# Nanobody design against bacterial nucleoside diphosphate kinase

Target, bacterial nucleoside diphosphate kinase: MERTLGILKPDCLRRRLMGKVINRLEDEGFAFVNGMIKHLTQKEAEGFYYVHKDRSFFDDLVEFMTSGPVFIMLLERENAIAKLREVIGATDPAQAAPGTIRREWAESKQNNLIHASDSLENAKFEIKYFFSNKSGS

Starting nanobody (the binder, numbered sequentially along its chain): QVQLVQSGGGLVQAGGSLRLSCAASVRDFSDYVLGWYRQAPGKQRELVADISRKGRTAYADSGKGRFTISRDNAKNTVYLQMNRLKPEDTAVYYCHADLGFFDGSGAWGQGTQVTVSS

The predicted pose of the binder on its target:
């Protein structure tokens, strides 16, 4: 069994798509090990995206991810990292495969509903960031 | 699918200039974050500069003040102007295009060798 981190982004919750996405993930065999609804502070979003702190898009990313509540999910499944990314689909909804979450519901390349860890190393960091017993100050 | 074709590299004397180009085969080029990376022998690939879809730029310290990234959305092309080149700038340079802030779905160009002789 492999673990990965998913985040339903502020656009997903604002549009009330959370239930539809959760249902789809359960249908694909994901177990929800943990989860929380959270309105990220600027400091929390900046820390999560620290690898991007020197990138041209960093401020826009932090502004988006702090624009409303998110749902942070610790998920478990065989091949969880690759499978979650397959199920959510390509970043561009018009190019996402039929039946993927983004093809079915995403509005744009930027407002694309869901984050998924892209590697085992990043999954470990992301899980620890939100689900460790010690949070940063 | 995004395909990136690079041009512009080569051999140049220290203090000289080069302009790298990267043409993208995409619809909606203006939605992409574009970047230039480099990899010297025995080193990890490192970001040199990027430019957001809104046109904001960021530069690594190694090229700040000497390198300029720009984009031409009408030509689907991103550029890296490199001035006052140093031997330490010798590397293979790669362009990169990414749609998502954090999605990791980007594409890479084929690479262009830049060699700066003293």
């Amino acid at each position: 069994m492999e673990r990965t981190l998913g985040i339903l982004k502020p656009d997903c919750l604002r549009r009330r798509l959370m239930g539809k996405v959760i249902n789809r993930l359960e249908d694909e065999g994901f177990a929800f090990v943990n989860g929380m609804i959270k309105h990220l502070t600027q400091k929390e979003a900046e820390g999560f995206y620290y690898v991007h702190k020197d990138r041209s898009f960093f401020d826009d990313l932090v502004e988006f991810m702090t624009s409303g509540p998110v749902f942070i999910m610790l998920l478990e499944r065989e091949n969880a990292i690759a499978k979650l990314r397959e199920v959510i689909g390509a970043t561009d909804p018009a190019q996402a495969a039929p039946g993927t979450i983004r093809r079915e519901w995403a509005e744009s390349k930027q407002n694309n509903l869901i984050h998924a860890s892209d590697s085992l190393e990043n999954a470990k960091f992301e899980i620890k960031y939100f689900f460790s017993n010690k949070s940063g100050s | 699918q995004v395909q990136l074709v690079q041009s512009g590299g080569g051999l140049v004397q220290a203090g000289g200039s080069l302009r790298l180009s990267c043409a993208a085969s995409v619809r909606d080029f203006s939605d992409y974050v574009l970047g230039w990376y480099r990899q010297a022998p025995g080193k990890q690939r490192e970001l040199v500069a990027d430019i957001s879809r809104k046109g904001r730029t960021a530069y690594a310290d190694s090229g700040k003040g000497r390198f300029t990234i720009s984009r031409d959305n009408a030509k689907n092309t991103v550029y890296l102007q490199m001035n006052r080149l140093k031997p330490e700038d010798t590397a293979v340079y790669y362009c990169h295009a990414d749609l998502g802030f954090f999605d990791g779905s980007g594409a890479w160009g084929q690479g262009t060798q830049v060699t700066v002789s003293s």

All structures and outcomes below came from computational predictions of the interface, not from measurements.

## 1. p.Ala58Gly

Binder Ala58, in CDR2, rested against target Arg55 and Ser56. Replacing it with glycine scored far below the starting design, which remained the baseline. The variant could not be placed reliably on the target. Losing the methyl group probably removed a close fit and loosened the backbone.

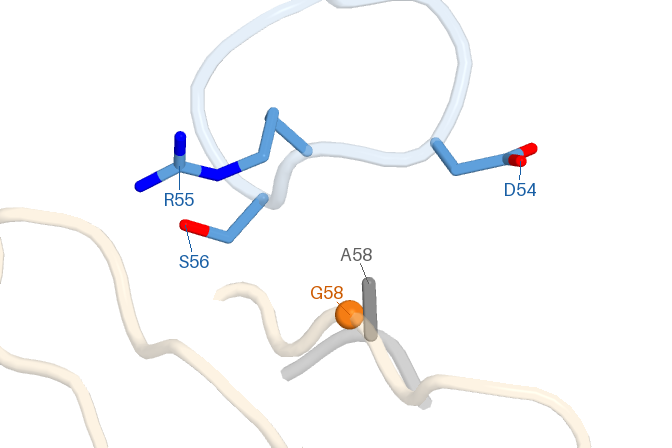
p.Ala58Gly beside target Asp54, Arg55 and Ser56, with the old side chain gray, the new one orange and target residues blue. Throughout, dashed lines are the polar contacts of just the one model drawn; a bond that most other predictions lack is treated as absent in the text.

## 2. p.Ser52Gly and p.Thr57Val

In CDR2, Ser52 lay against target Ser56 and Phe57, its backbone hydrogen-bonded to the former, while Thr57 only grazed target Ser56. Predicted binding was weaker, and the baseline stood. Gly52 kept the hydrogen bond but lost the packing, and Val57 stayed peripheral. The missing serine side chain was the likelier cause, though neither change was tested alone.

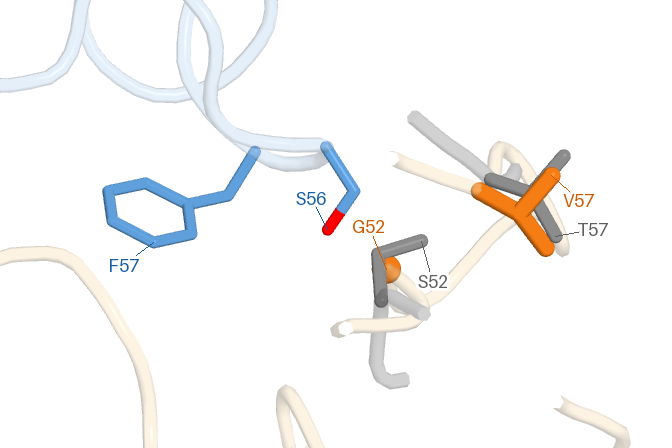
p.Ser52Gly and p.Thr57Val with target Ser56 and Phe57.

## 3. p.Lys54Gln and p.Thr57Ile

CDR2 Lys54 formed a salt bridge with target Asp60, and binder Thr57 sat at the interface's edge. The variant scored about level with the baseline and was not kept. Gln54 only brushed Asp60 and Ile57 remained marginal, suggesting that the bridge was dispensable here.

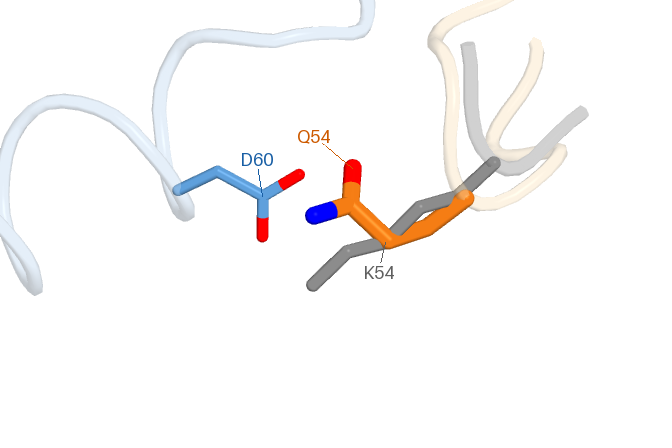
p.Lys54Gln with target Asp60.

## 4. p.Val33Thr and p.Ser52Asn

Val33 in CDR1 and Ser52 in CDR2 both leaned on target Phe57, with Ser52 also holding target Ser56. Predicted binding was essentially unchanged, so the baseline stayed. Both new residues preserved the packing, and Asn52 added hydrogen bonds to target Ser56 and Asp60. These may only have repaid the cost of taking polar groups out of water.

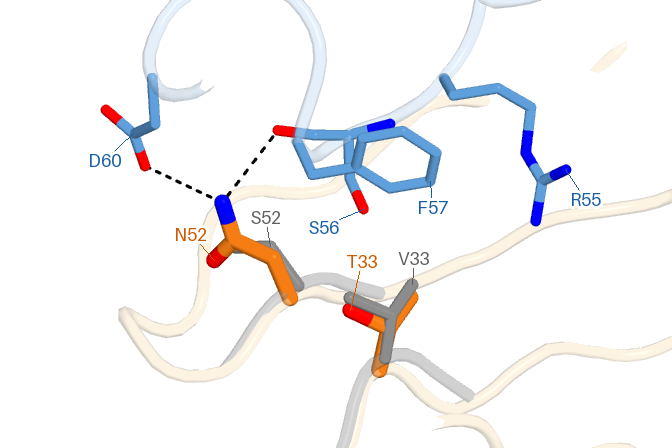
p.Ser52Asn and p.Val33Thr with target Arg55, Ser56, Phe57 and Asp60.

## 5. p.Phe102Gly

Phe102, in CDR3, had no lasting contact with the target. With glycine there, the variant scored above the baseline and replaced it. The pose shifted, bringing Gly102 lightly against target His52, Phe57, Leu61 and His115, and binder Asp98 into a salt bridge with target Arg55. Shedding an idle ring probably let the loop settle differently.

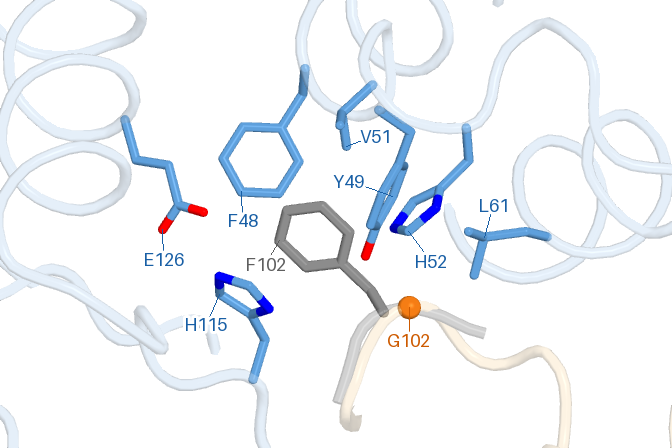
p.Phe102Gly among target residues including His52, Leu61 and His115.

## 6. p.Val33Ile and p.Leu99Asp

Binder Val33 touched target Phe57, and CDR3 Leu99 lay across target Thr91 and Lys109. The pair scored much like the baseline and was set aside. Ile33 still met Phe57, while Asp99 kept contact with Lys109 but approached the like charge of target Asp92. Gains, including a hydrogen bond from binder Asp31 to target Gln110, may have offset that repulsion.

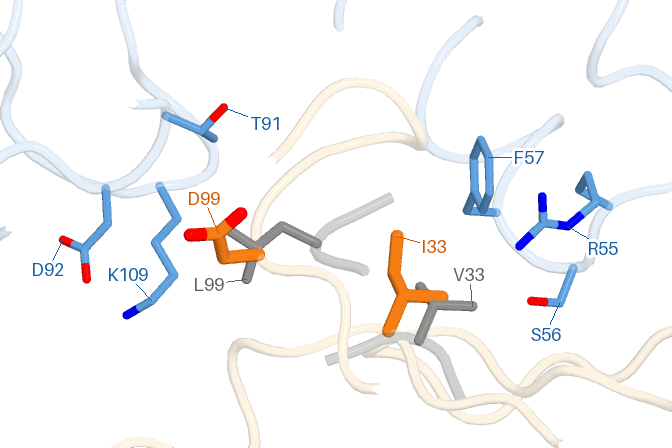
p.Leu99Asp and p.Val33Ile with target residues including Phe57, Thr91, Asp92 and Lys109.

## 7. p.Ser52Phe

Binder Ser52 nestled against target Ser56 and hydrogen-bonded to it through the backbone. Phenylalanine made predicted binding much weaker, and the baseline was retained. No dependable pose emerged. A site that had accepted asparagine apparently lacked room for an aromatic ring.

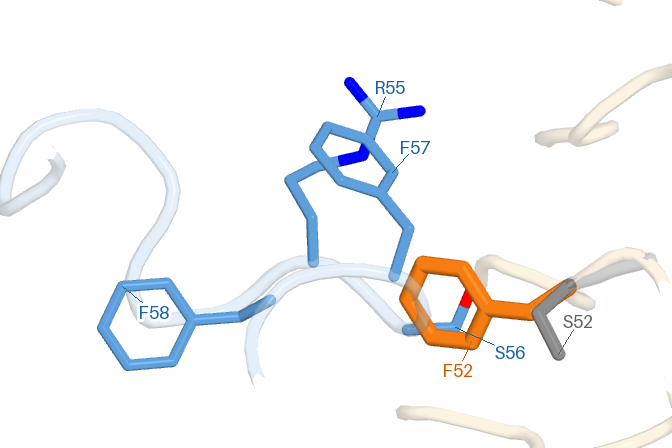
p.Ser52Phe laid onto the baseline's pose, with target Arg55, Ser56, Phe57 and Phe58.

## 8. p.Asp50Ile and p.Gly102Ile

CDR2 Asp50 made a salt bridge with target Arg55 and hydrogen bonds to the backbone and side chain of target Ser56. Binder Gly102 skimmed the patch around target Leu61. This variant fell far below the baseline and was dropped. Its placement was too uncertain to assign contacts. Isoleucine cannot reproduce Asp50's polar bonds, a plausible cause, although crowding at position 102 could have contributed.

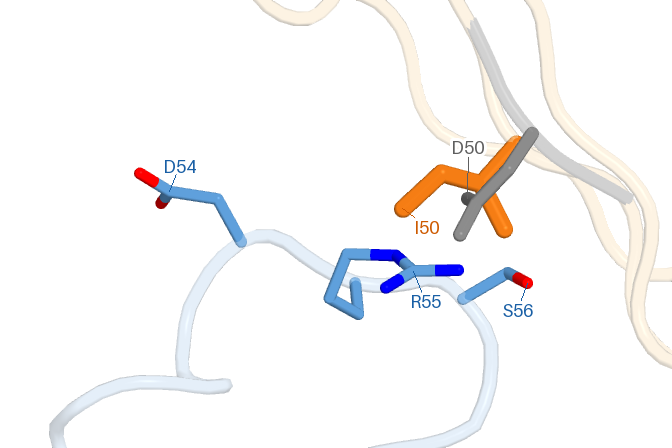
p.Asp50Ile laid onto the baseline's pose, with target Asp54, Arg55 and Ser56.

## 9. p.Asp31Pro and p.Thr57Ser

CDR1 Asp31 was salt-bridged to target Lys109, while binder Thr57 hardly reached target Ser56. The variant scored below the baseline and was discarded. Pro31 made no stable contact, the pose moved, and binder Asp28 also lost its bridge to Lys109. With Ser57 still peripheral, the loss of acidic partners for that lysine seemed the likelier reason.

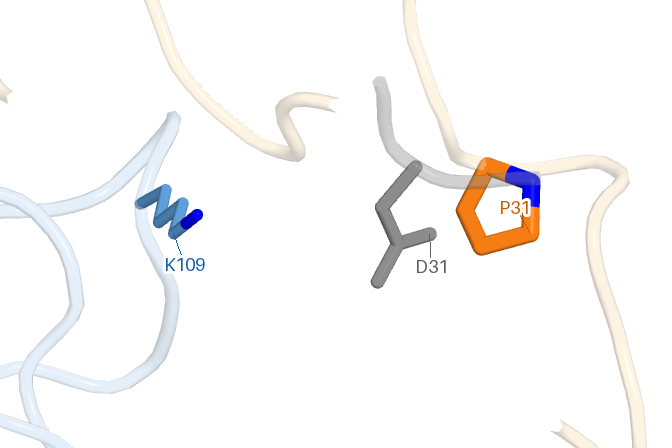
p.Asp31Pro with target Lys109.

## 10. p.Asp98Lys

CDR3 Asp98 paired with target Arg55 in a salt bridge. Reversing its charge weakened predicted binding, leaving the baseline in place. Lys98 sat close to the arginine, probably turning attraction into repulsion.

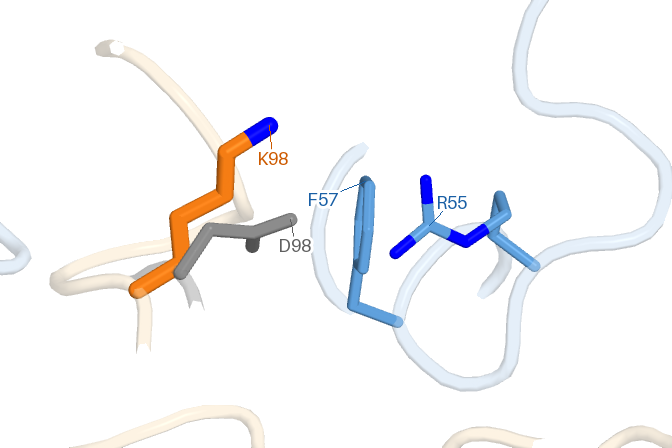
p.Asp98Lys with target Arg55 and Phe57.

## 11. p.Asp31Leu

Binder Asp31 both lay against target Lys109 and paired with its charge. The leucine variant scored far below the baseline and was not kept. Leu31 made only glancing contact with target Lys109 and Gln110. Since this change came alone, it supported the idea that the site preferred a carboxylate to a hydrophobic group of similar size.

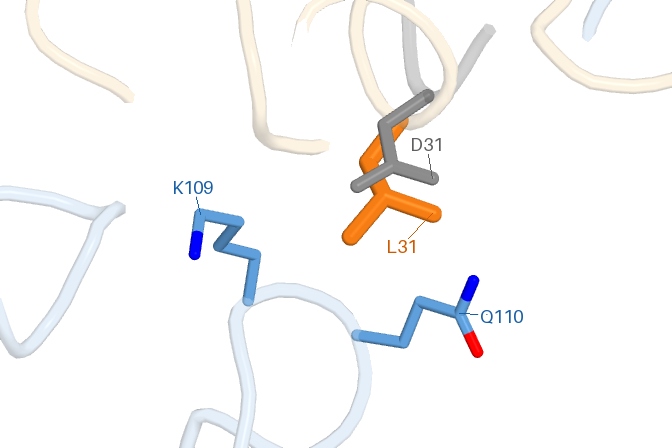
p.Asp31Leu with target Lys109 and Gln110.

## 12. p.Leu99Pro

Binder Leu99 rested on target Thr91 and Lys109. Predicted binding was stronger with proline, and this variant became the baseline. Pro99 kept both contacts, while binder Tyr32, Ser52 and Arg53 gained packing against target Lys109, Phe57 and Gln110, respectively. Proline may have stiffened CDR3 in a useful shape, outweighing the loss of binder Asp98's bridge to target Arg55.

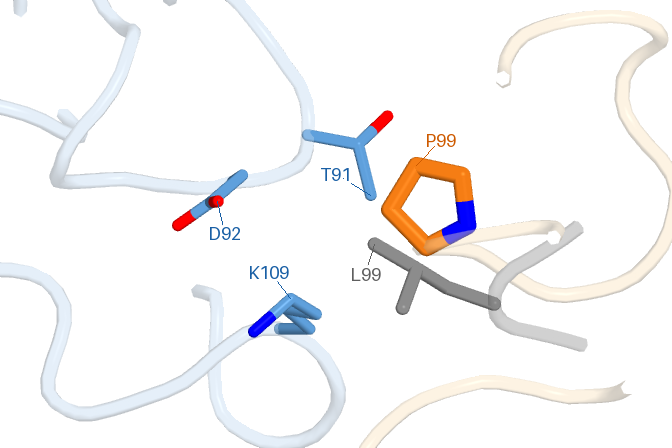
p.Leu99Pro with target Thr91, Asp92 and Lys109.

## 13. p.Tyr32His and p.Phe101Val

CDR1 Tyr32 leaned on target Lys109. CDR3 Phe101 contacted target Phe57, Leu61 and Gln110, with a backbone hydrogen bond to target His52. Together the changes scored below the baseline, which was retained. His32 still met Lys109, but Val101 reached only Gln110. Valine was probably too short for the hydrophobic patch, though the histidine may have shared responsibility.

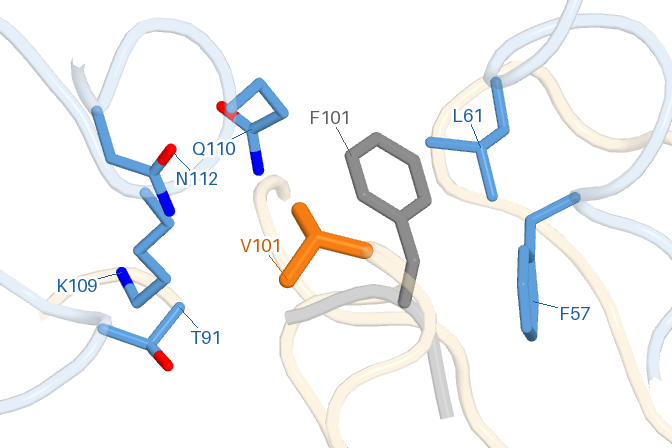
p.Phe101Val with target residues including Phe57, Leu61 and Gln110.

## 14. p.Val33Thr and p.Arg56Lys

Binder Val33 sat against target Phe57, and CDR2 Arg56 was salt-bridged to target Asp60. The variant scored above the baseline and took its place. Thr33 and Lys56 kept those interactions, and binder Phe101 gained packing on Asp60, while some contacts elsewhere disappeared. The contacts did not clearly explain the gain, and neither change could be credited alone.

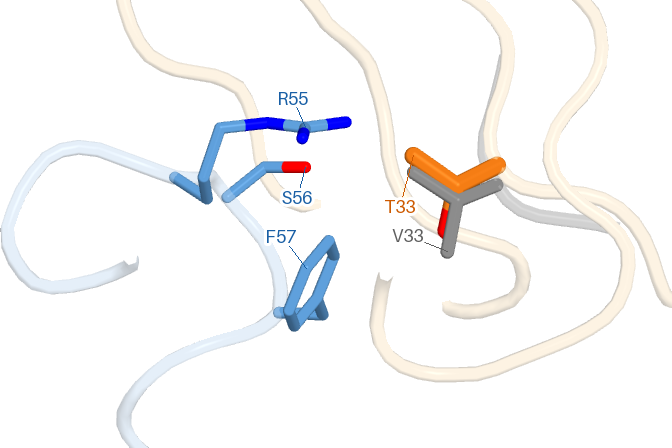
p.Val33Thr with target Arg55, Ser56 and Phe57.

## 15. p.Asp31Trp and p.Asp103Gln

Binder Asp31 engaged target Lys109 and Gln110. CDR3 Asp103 formed salt bridges with target Lys9 and Arg102, plus hydrogen bonds to target Asn112 and Arg85. Predicted binding became much weaker, so the baseline held. Trp31 touched only Gln110, and Gln103 kept only its backbone bond to Arg85. Removing acids from two positively charged sites likely accounted for the drop.

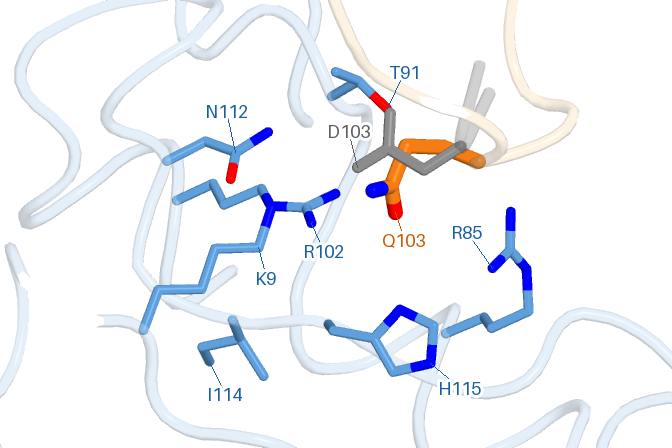
p.Asp103Gln with target residues including Lys9, Arg85, Arg102 and Asn112.

## 16. p.Phe101Leu and p.Asp103Ile

Binder Phe101 covered target Phe57, Asp60, Leu61, Phe64 and Gln110, while binder Asp103 bridged to target Lys9 and Arg102. The variant scored below the baseline and went no further. Leu101 lost Phe57 and Asp60, and Ile103 lay against target His52, Phe57 and Leu61 instead. This new packing apparently could not replace the lost ring and salt bridges, including binder Asp31's to target Lys109.

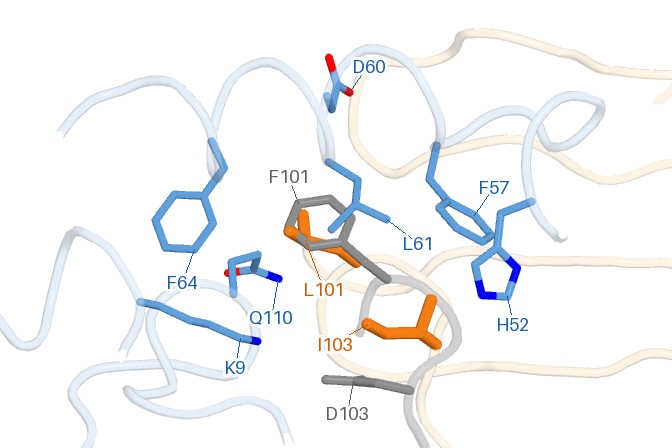
p.Phe101Leu and p.Asp103Ile with target residues including Lys9, His52, Phe57 and Leu61.

## 17. p.Tyr32His and p.Lys54Met

Binder Tyr32 lay along target Lys109, and binder Lys54 was paired with target Asp60. The score fell far below that of the baseline, which stayed. His32 scarcely reached Lys109, binder Asp28 lost its bridge there, and Met54 had no persistent contact. Glutamine had been tolerated at position 54 earlier, so the broken Asp60 bridge alone seemed an incomplete explanation. Disruption around Lys109 may have added to it.

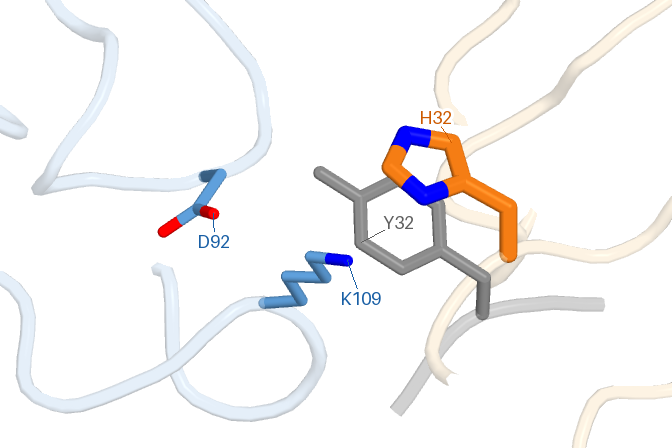
p.Tyr32His with target Asp92 and Lys109.

## 18. p.Gly104Asp and p.Ser105Asp

In CDR3, Gly104 just brushed target Thr91, and Ser105 had no regular partner. With both changes, predicted binding was stronger, making this the new baseline. Asp104 formed a salt bridge with target Arg85, despite lying near target Asp118, and Asp105 hydrogen-bonded to the backbone and side chain of Thr91. The pair probably helped by giving underused positions polar partners.

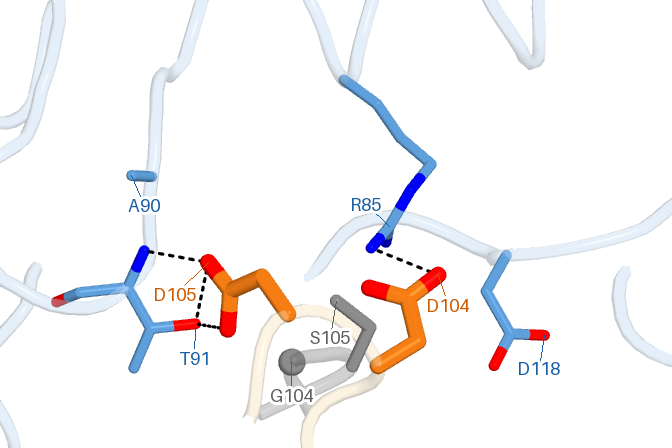
p.Gly104Asp and p.Ser105Asp with target Arg85, Ala90, Thr91 and Asp118.

## Final design

Variant 18 was the best overall, scoring far above the starting design with a confidently predicted interface. It carried p.Val33Thr, p.Arg56Lys, p.Leu99Pro, p.Phe102Gly, p.Gly104Asp and p.Ser105Asp.

Final sequence: QVQLVQSGGGLVQAGGSLRLSCAASVRDFSDYTLGWYRQAPGKQRELVADISRKGKTAYADSGKGRFTISRDNAKNTVYLQMNRLKPEDTAVYYCHADPGFGDDDGAWGQGTQVTVSS

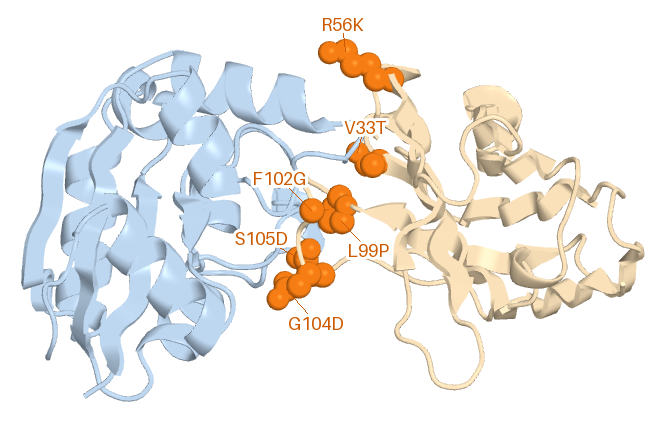
The whole final complex, with the target pale blue, the binder pale orange and side chains that differ from the start as orange spheres.

## What the predictions favored

The predictions favored binder acids facing the target's basic residues: Asp31, supported by Asp28, at target Lys109, and Asp50 at target Arg55 and Ser56. An acidic stretch at binder positions 103 to 105 suited the region around target Arg85 and Thr91. Binder lysines at 54 and 56 complemented target Asp60, although glutamine was tolerated at 54.

For packing, they favored binder Phe101 on target Phe57 and Leu61, with Tyr32 and Pro99 against target Lys109. The target's Arg55 to Phe57 stretch suited compact side chains at binder positions 33, 52 and 58, and glycine was preferred at binder position 102.

On the binder, the predictions argued against a bulky ring at 52, glycine at 58, a positive charge at 98 and a hydrophobic residue at 31. Replacing Asp50 or Asp103, or shrinking Tyr32 or Phe101, also looked unfavorable, though that evidence came only from paired changes.